# Reading an antibody interface on a bacterial SMI1/KNR4 family protein

## The surface and the starting antibody

The binder covers a face of the target built mostly from loops, with a few helix residues and one strand residue at its edges. The target is an SMI1/KNR4 family protein from Bacteria, and the binder is an antibody Fv, a heavy and a light variable domain. No laboratory measurement stands behind any of this: the structures are predicted, and each effect was called from a structure prediction model's interface score.

Target sequence: MIPTYWRNFITVNDIIGCDFEVSEEDDLSQLGADMRIMSIEQCISEATECYPGIVALKEGYVPVAMCLAGSGDYYYIKTTEGENGSLYRVYHDAVDGNHIASSGIEKVLNRYVSLL

Starting design: VH: EVQLQESGPSLVKPSQTLSLTCSVTGDSITRHYWSWIRKFPGNKLEYMGYINHHGDAGYHPSLKSRISITRDTSKNQYYLQLNSVTTEDTATYYCASDYGNVWGAGTTVTVSS VL: DIVLTQSPATLSVTPGDSVSLSCRASQSVRSALHWYQQKSHESPRLLIKYASVLMSGIPSRFSGSGSGTDFTLSINSVETEDFGMYFCQQKAIFPKTFGGGTKLEIK

A model of the two together, with the target as the first chain:
Amino acid sequence: MIPTYWRNFITVNDIIGCDFEVSEEDDLSQLGADMRIMSIEQCISEATECYPGIVALKEGYVPVAMCLAGSGDYYYIKTTEGENGSLYRVYHDAVDGNHIASSGIEKVLNRYVSLL
Amino acid sequence: EVQLQESGPSLVKPSQTLSLTCSVTGDSITRHYWSWIRKFPGNKLEYMGYINHHGDAGYHPSLKSRISITRDTSKNQYYLQLNSVTTEDTATYYCASDYGNVWGAGTTVTVSS
Amino acid sequence: DIVLTQSPATLSVTPGDSVSLSCRASQSVRSALHWYQQKSHESPRLLIKYASVLMSGIPSRFSGSGSGTDFTLSINSVETEDFGMYFCQQKAIFPKTFGGGTKLEIK
């Protein structure tokens, strides 16, 4: 569910609970991102107990960071992209039945390792 | 189907605390984001804040010194508390679900001496 | 705060006319722009989410377009039930904000 490469990334770099900002200029969506890296327990809870995580998981997106900007739109990785994958924002109200609306997912970084 | 219903006083005196309840049926308040929104005379809408699925609240910056949004998961209710009200707080208050895009019917609160 | 400017403030039309309502944001909100309808004595009703996604149960004569800062709600062949207030809302940047509204009224 939560990929080993992500578990290693947050453990090796000791970033669980740490805050990160991506400026409007660097955020590919140009909105800016402000996040706190979740623990594995928090990621699992977000993916299995609430929306949009429940629906996003079916499409290969897993939540990895909470939103600090106040919008409530958490940050995700797409597990099919592997350790060189992108970081995404998934809008919390983007669920459309059993799917996430395509315009409800926006890329923030081409590679999530660029948070460092 | 998700339904929301506001309840509370229709008249509050200046400097008092406005307290409203949103009763939710048809879904658990622990699965989604829930908000308070108000509409002033003159048709201006203001997003006041939310309480998320973990019970964490976020508030409009202009209100954060006097607003509180809380919940009681056993009753499936969430609450608005707005302290130190003035006549400028006269509005129709709505509770709403962001996920289900459902609003309550609204309750009009007048702040008057 | 992101300011949303709606124009026109009032739009007077005859049933059967096609109309466009404008919402302009003070900075980019990407596609995170919703459209609401509010009729007299009713709560707001979500018509369009994410600029262009029509909500279930909303007639197909409604459509939305735009991204970034400029957004449009279009109504093809206005019906008598469509008269009322229309609000845009952005949710990209907290706090969420609403436009001032456009009143659609019968001519």

Numbering runs sequentially along each chain as shown. Binder residues carry the prefix H: or L:; residues without a prefix belong to the target.

The covered face mixes acidic side chains (E46, D93, D96, E106), aromatic ones (Y51, Y74, Y91, H92) and a small glycine-bearing stretch, G70 to G72. In the starting model the heavy chain sits over Y51, E46, the glycine stretch and H92. The light chain covers L31, E106 and the loop from Y91 to D96.

Each round tries replacements on the template, the best design so far.

## L:S28V with L:H34K

Both replacements are in CDR-L1. The predicted effect is close to nil, and the template stays as it was. L:S28 grazes L31, and valine does little more. L:H34 hydrogen-bonds to D93, while lysine forms a salt bridge with it. The acidic residue accepts either partner, probably because both are polar and can pair with a negative charge.

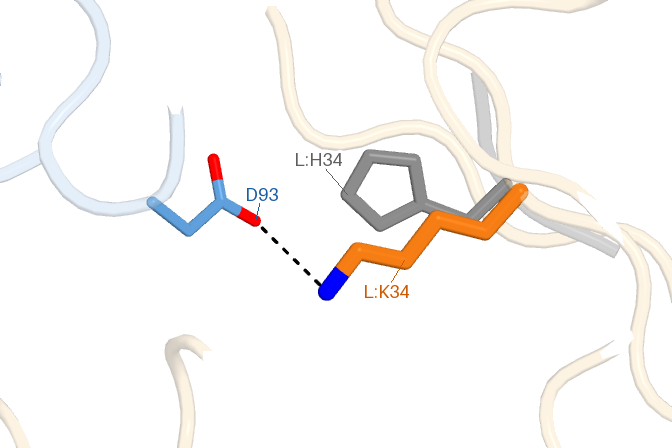
Close-up of L:H34K, with the old side chain gray, the new one orange and the target's D93 blue. Each close-up shows one of several predicted models, with close polar atoms joined by dashes; only those that persist from model to model count as bonds in the text.

## H:Y33N with H:N52V

One replacement is in CDR-H1, the other in CDR-H2. Predicted binding is much weaker, and neither is kept. H:Y33 hydrogen-bonds to the backbone of G72 and packs against G72 and H92; asparagine only grazes both. Position 52 has slight contact before and after. The visible loss is at 33, plausibly because asparagine is smaller and not aromatic, but the round doesn't separate the two.

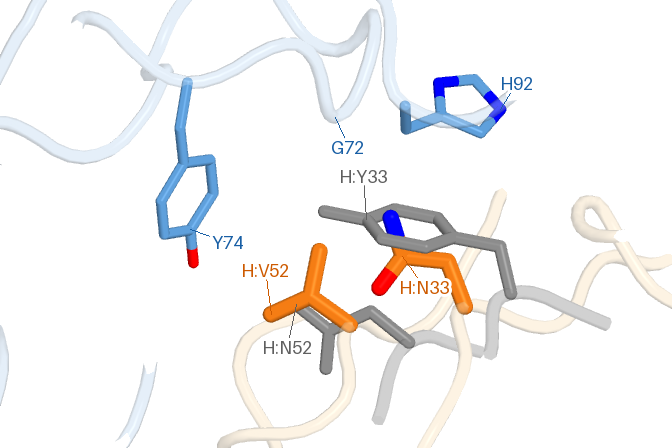
Close-up of H:Y33N and H:N52V beside the target's G72, Y74 and H92.

## H:Y33I with H:D98L

Here the CDR-H1 tyrosine becomes isoleucine and a CDR-H3 aspartate becomes leucine. The pair comes out far behind in the prediction, and the template is unchanged. In the template, H:Y33 serves G72 and H92, and H:D98 hydrogen-bonds to H92. The model gives no trustworthy placement for the variant, so its new contacts can't be read. Both replacements remove polar groups, which may be part of the cost.

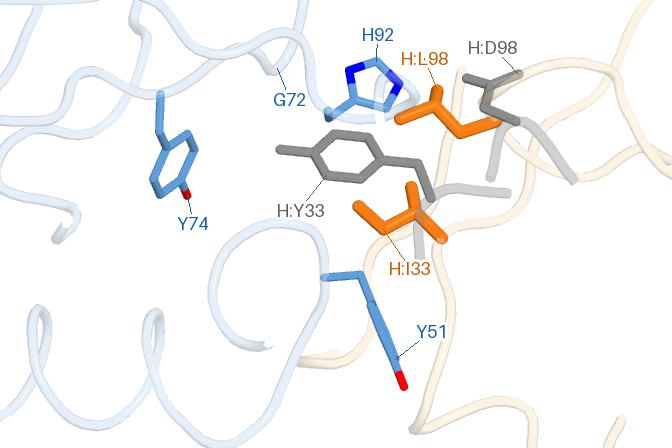
Close-up of H:Y33I and H:D98L, the variant laid onto the earlier design's pose, with the target's Y51, G72, Y74 and H92.

## H:Y33S with L:S28W

Serine goes into CDR-H1 and tryptophan into CDR-L1. Computed binding goes down sharply, and both are dropped. Again the variant's placement is too uncertain to interpret. Serine is polar but far smaller than tyrosine, so it probably can't cover the same surface. The tryptophan's share of the damage is unknown.

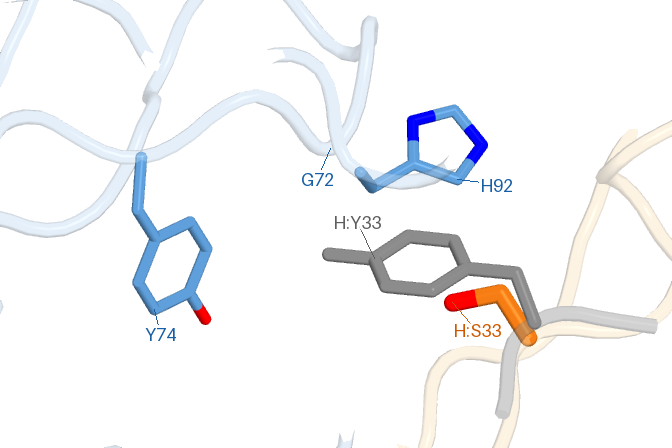
Close-up of H:Y33S near the target's G72, Y74 and H92.

## H:R31L

This single replacement is in CDR-H1. Predicted binding is stronger, and leucine joins the template. H:R31 meets Y51 in three ways: a hydrogen bond between the two backbones, another hydrogen bond, and packing. Leucine keeps the backbone link and the packing but gives up the other bond. A likely reason for the gain is that an uncharged, hydrophobic side chain suits the tyrosine's ring better.

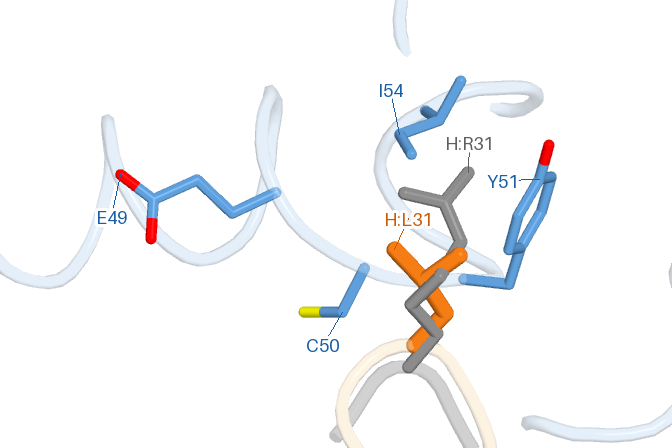
Close-up of H:R31L with the target's E49, C50, Y51 and I54.

## H:G58S with L:V53L

Both replacements are in the second CDR loops, one on each chain. Together they come out ahead in the prediction, and both are carried forward. H:G58 has no steady contact with the target, while serine packs against G70. L:V53 grazes D96, and the larger leucine packs against it. Added side-chain bulk at the rim may help, though the pair can't be split.

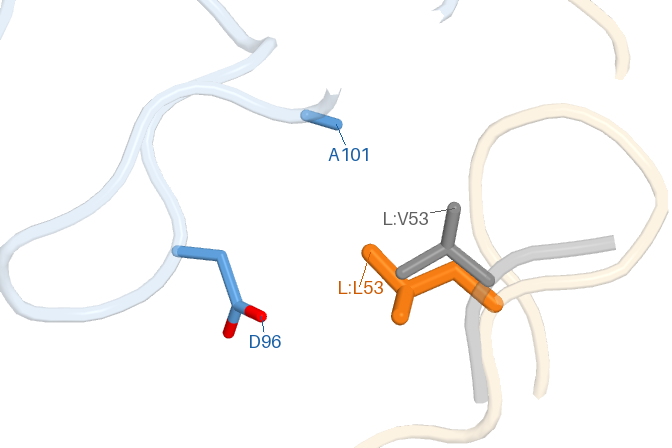
Close-up of L:V53L with the target's D96 and A101.

## L:Y50H with L:I93E

These fall in CDR-L2 and CDR-L3. The predicted effect is strongly negative, and the template stands. L:Y50 hydrogen-bonds to D93 and packs across Y91, D93, A94, S103 and G104. Histidine keeps the bond but loses Y91 and A94. L:I93 packs against L31, and glutamate has no steady contact at all. A charged side chain is a poor match for a leucine, but the smaller ring at 50 may cost just as much.

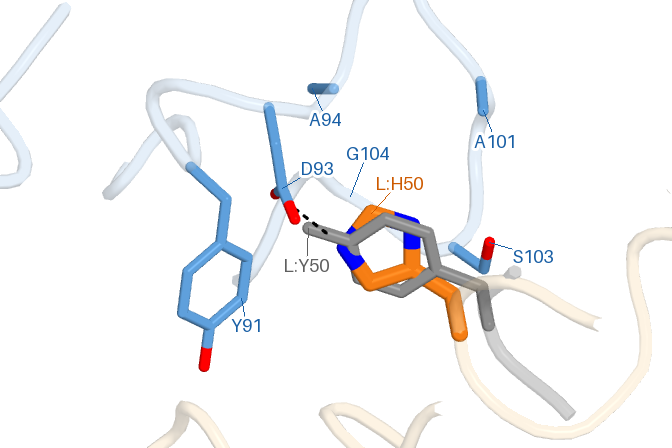
Close-up of L:Y50H with the target's Y91, D93, A94, A101, S103 and G104.

## L:R30G with L:Y50R

Glycine replaces a CDR-L1 arginine, and arginine replaces the CDR-L2 tyrosine. Computed binding goes down, so neither is adopted. L:R30 forms a salt bridge with E106, which glycine cannot. At 50, arginine gains salt bridges with D93 and D96 but gives up the packing on Y91. The new charge pairs apparently don't repay what the two replacements remove together.

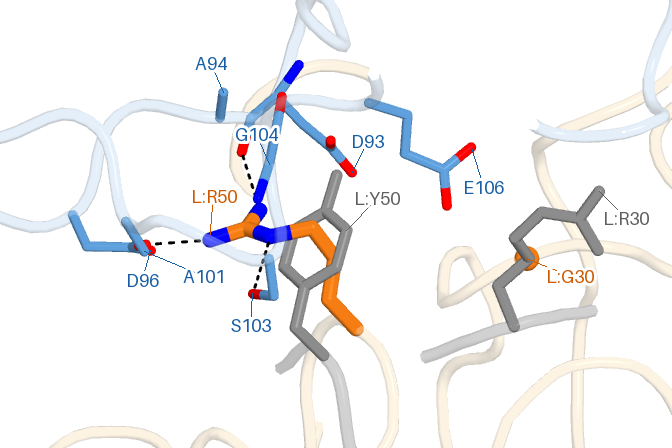
Close-up of L:Y50R and L:R30G with the target's D93, A94, D96, A101, S103, G104 and E106.

## H:L31T with H:Y99H

The first replacement is in CDR-H1, the second in CDR-H3. The variant comes out behind in the prediction, and the template keeps leucine and tyrosine. Threonine has the same kinds of contact with Y51 as leucine, the backbone hydrogen bond and packing. H:Y99 packs against H92 and D93, while histidine reaches only D93. Threonine is less hydrophobic than leucine, which may matter, but the contacts don't settle which change hurts.

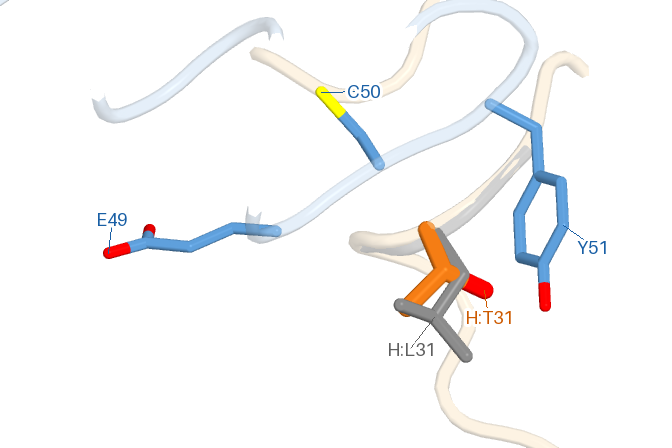
Close-up of H:L31T with the target's E49, C50 and Y51.

## H:L31A with L:K49Y

Alanine enters CDR-H1, and tyrosine replaces a light-chain framework lysine. Predicted binding is weaker, and neither is kept. Alanine still packs against Y51 and keeps the backbone bond, though it is a smaller hydrophobic group than leucine. L:K49 hydrogen-bonds to the backbone of D93; tyrosine turns to D96 instead. Nearby, L:H34 loses its bond to D93. Either site could explain the drop.

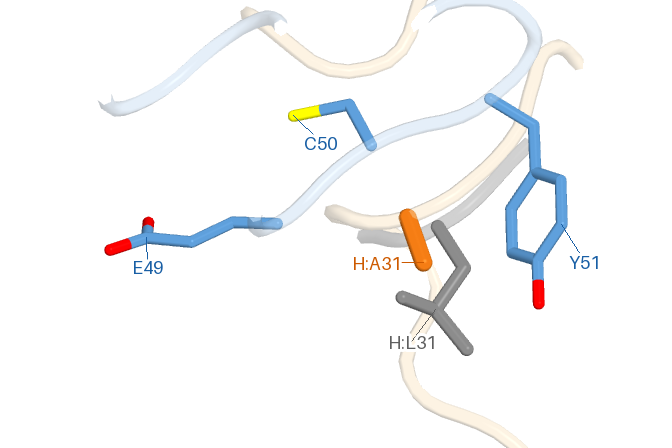
Close-up of H:L31A with the target's E49, C50 and Y51.

## H:Y99A with L:Y50N

A tyrosine is replaced in CDR-H3 and another in CDR-L2. The predicted effect is negative, and both tyrosines stay. Alanine at H:99 still touches D93 but not H92. Asparagine at L:50 is left packing only against S103, without the bond to D93. The broader loss is at L:50, plausibly because asparagine is too small to span that patch.

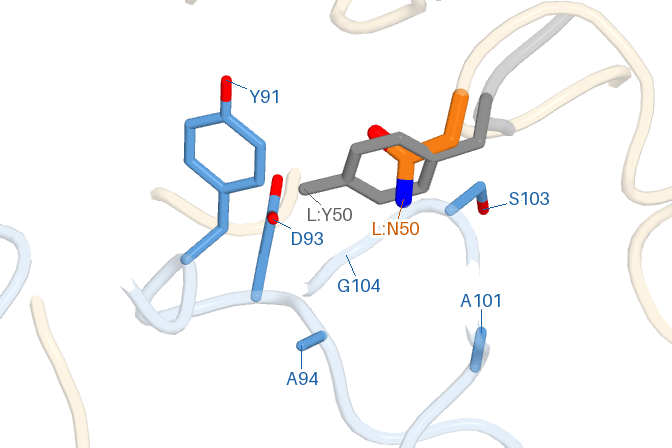
Close-up of L:Y50N with the target's Y91, D93, A94, A101, S103 and G104.

## H:D98Q with H:Y99N

Two neighbors in CDR-H3 change together. Predicted binding is much weaker, and the template is unchanged. Glutamine keeps the hydrogen bond to H92 and even packs against it, so contact alone doesn't explain the result. What disappears is the negative charge beside a histidine, a possible cause. Asparagine at 99 keeps D93 and loses H92.

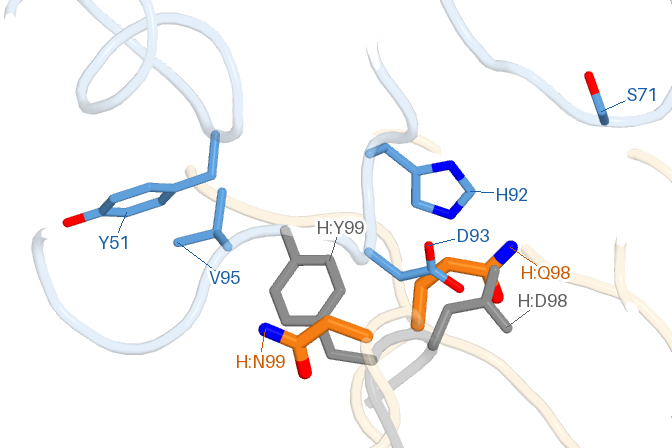
Close-up of H:Y99N and H:D98Q with the target's Y51, S71, H92, D93 and V95.

## H:H54N with H:Y99K

Asparagine enters CDR-H2 and lysine enters CDR-H3. Computed binding goes down, and neither is carried on. H:H54 hydrogen-bonds to E46; asparagine keeps that bond and adds one to Y74. Lysine at 99 packs against D93 but no longer against H92. The contacts give no clear reason for the drop.

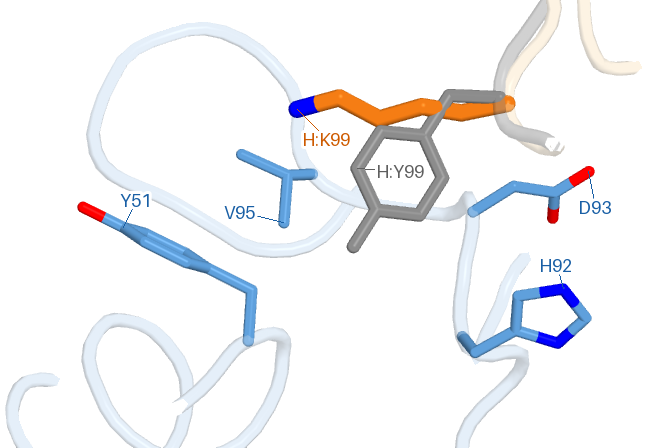
Close-up of H:Y99K with the target's Y51, H92, D93 and V95.

## H:Y99T with L:K91S

Both replacements shorten side chains in the third CDR loops. Predicted binding is stronger, and both join the template. Threonine at H:99 packs against D93 and gives up H92. L:K91 forms salt bridges with D73 and D93; serine leaves only a hydrogen bond to D93. On paper this is a loss of contact, and the contacts don't explain the gain, beyond H:D98 now also packing against H92.

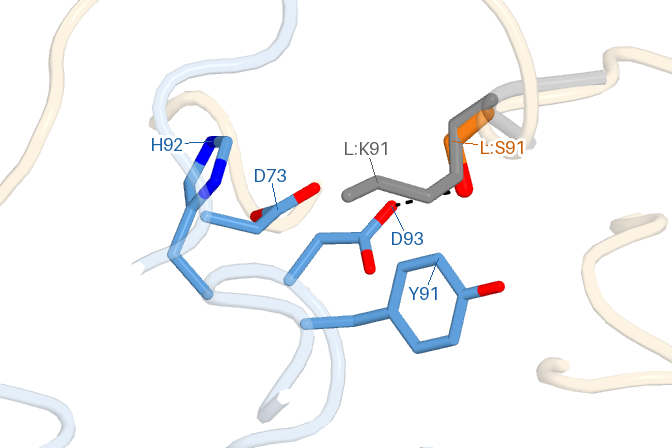
Close-up of L:K91S with the target's D73, Y91, H92 and D93.

## H:Y33H with L:K49L

Histidine replaces the CDR-H1 tyrosine, and leucine the framework lysine. The variant comes out far behind in the prediction, and the template holds. Histidine still packs against G72 and H92, but its hydrogen bond goes to H92 rather than to the backbone of G72. L:K49 bonds to the backbone of D93 and V95; leucine, which has no polar side-chain group, packs on A94 instead. Both sites lose a backbone bond, so the blame can't be divided.

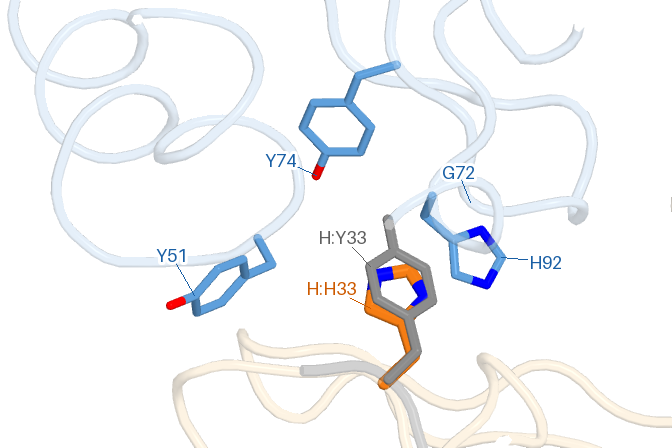
Close-up of H:Y33H with the target's Y51, G72, Y74 and H92.

## The design that stands at the end

The best design carries H:R31L, H:G58S, H:Y99T, L:V53L and L:K91S. Its predicted binding is much stronger than the starting antibody's, and its interface is modelled with confidence.

Final design: VH: EVQLQESGPSLVKPSQTLSLTCSVTGDSITLHYWSWIRKFPGNKLEYMGYINHHGDASYHPSLKSRISITRDTSKNQYYLQLNSVTTEDTATYYCASDTGNVWGAGTTVTVSS VL: DIVLTQSPATLSVTPGDSVSLSCRASQSVRSALHWYQQKSHESPRLLIKYASLLMSGIPSRFSGSGSGTDFTLSINSVETEDFGMYFCQQSAIFPKTFGGGTKLEIK

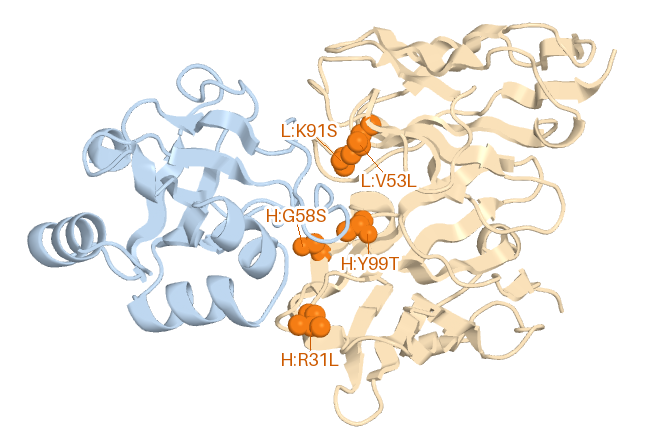
The whole final complex, target pale blue and binder pale orange, with the side chains that differ from the start as orange spheres.

## What this target wants from a binder

The predictions favor an aromatic, hydrogen-bonding tyrosine at H:33, over G72 and H92. Asparagine, isoleucine, serine and histidine all fall far behind there, though each arrived with a partner. They also favor tyrosine at L:50, where a broad ring that can hydrogen-bond suits the patch from Y91 to G104; histidine, arginine and asparagine all sit in weaker variants.

Against Y51, leucine at H:31 is preferred to arginine, the one comparison made cleanly. Threonine and alanine look less suitable, with the doubt that comes from paired changes. At H:98, facing H92, an acidic side chain seems worth keeping.

Around the acidic residues, the predictions favor basic or polar partners: L:R30 for E106, L:K49 for the backbone of D93 and V95. Yet more charge is not automatically better, since the design gained while L:K91 gave up two salt bridges. H:99 tolerates threonine in that same combination, so its contact with H92 looks dispensable. At L:93, a hydrophobic residue suits L31 better than an acid would.

What to avoid, then, is shrinking the two key tyrosines, placing a negative charge against L31, or judging a replacement by its number of contacts alone.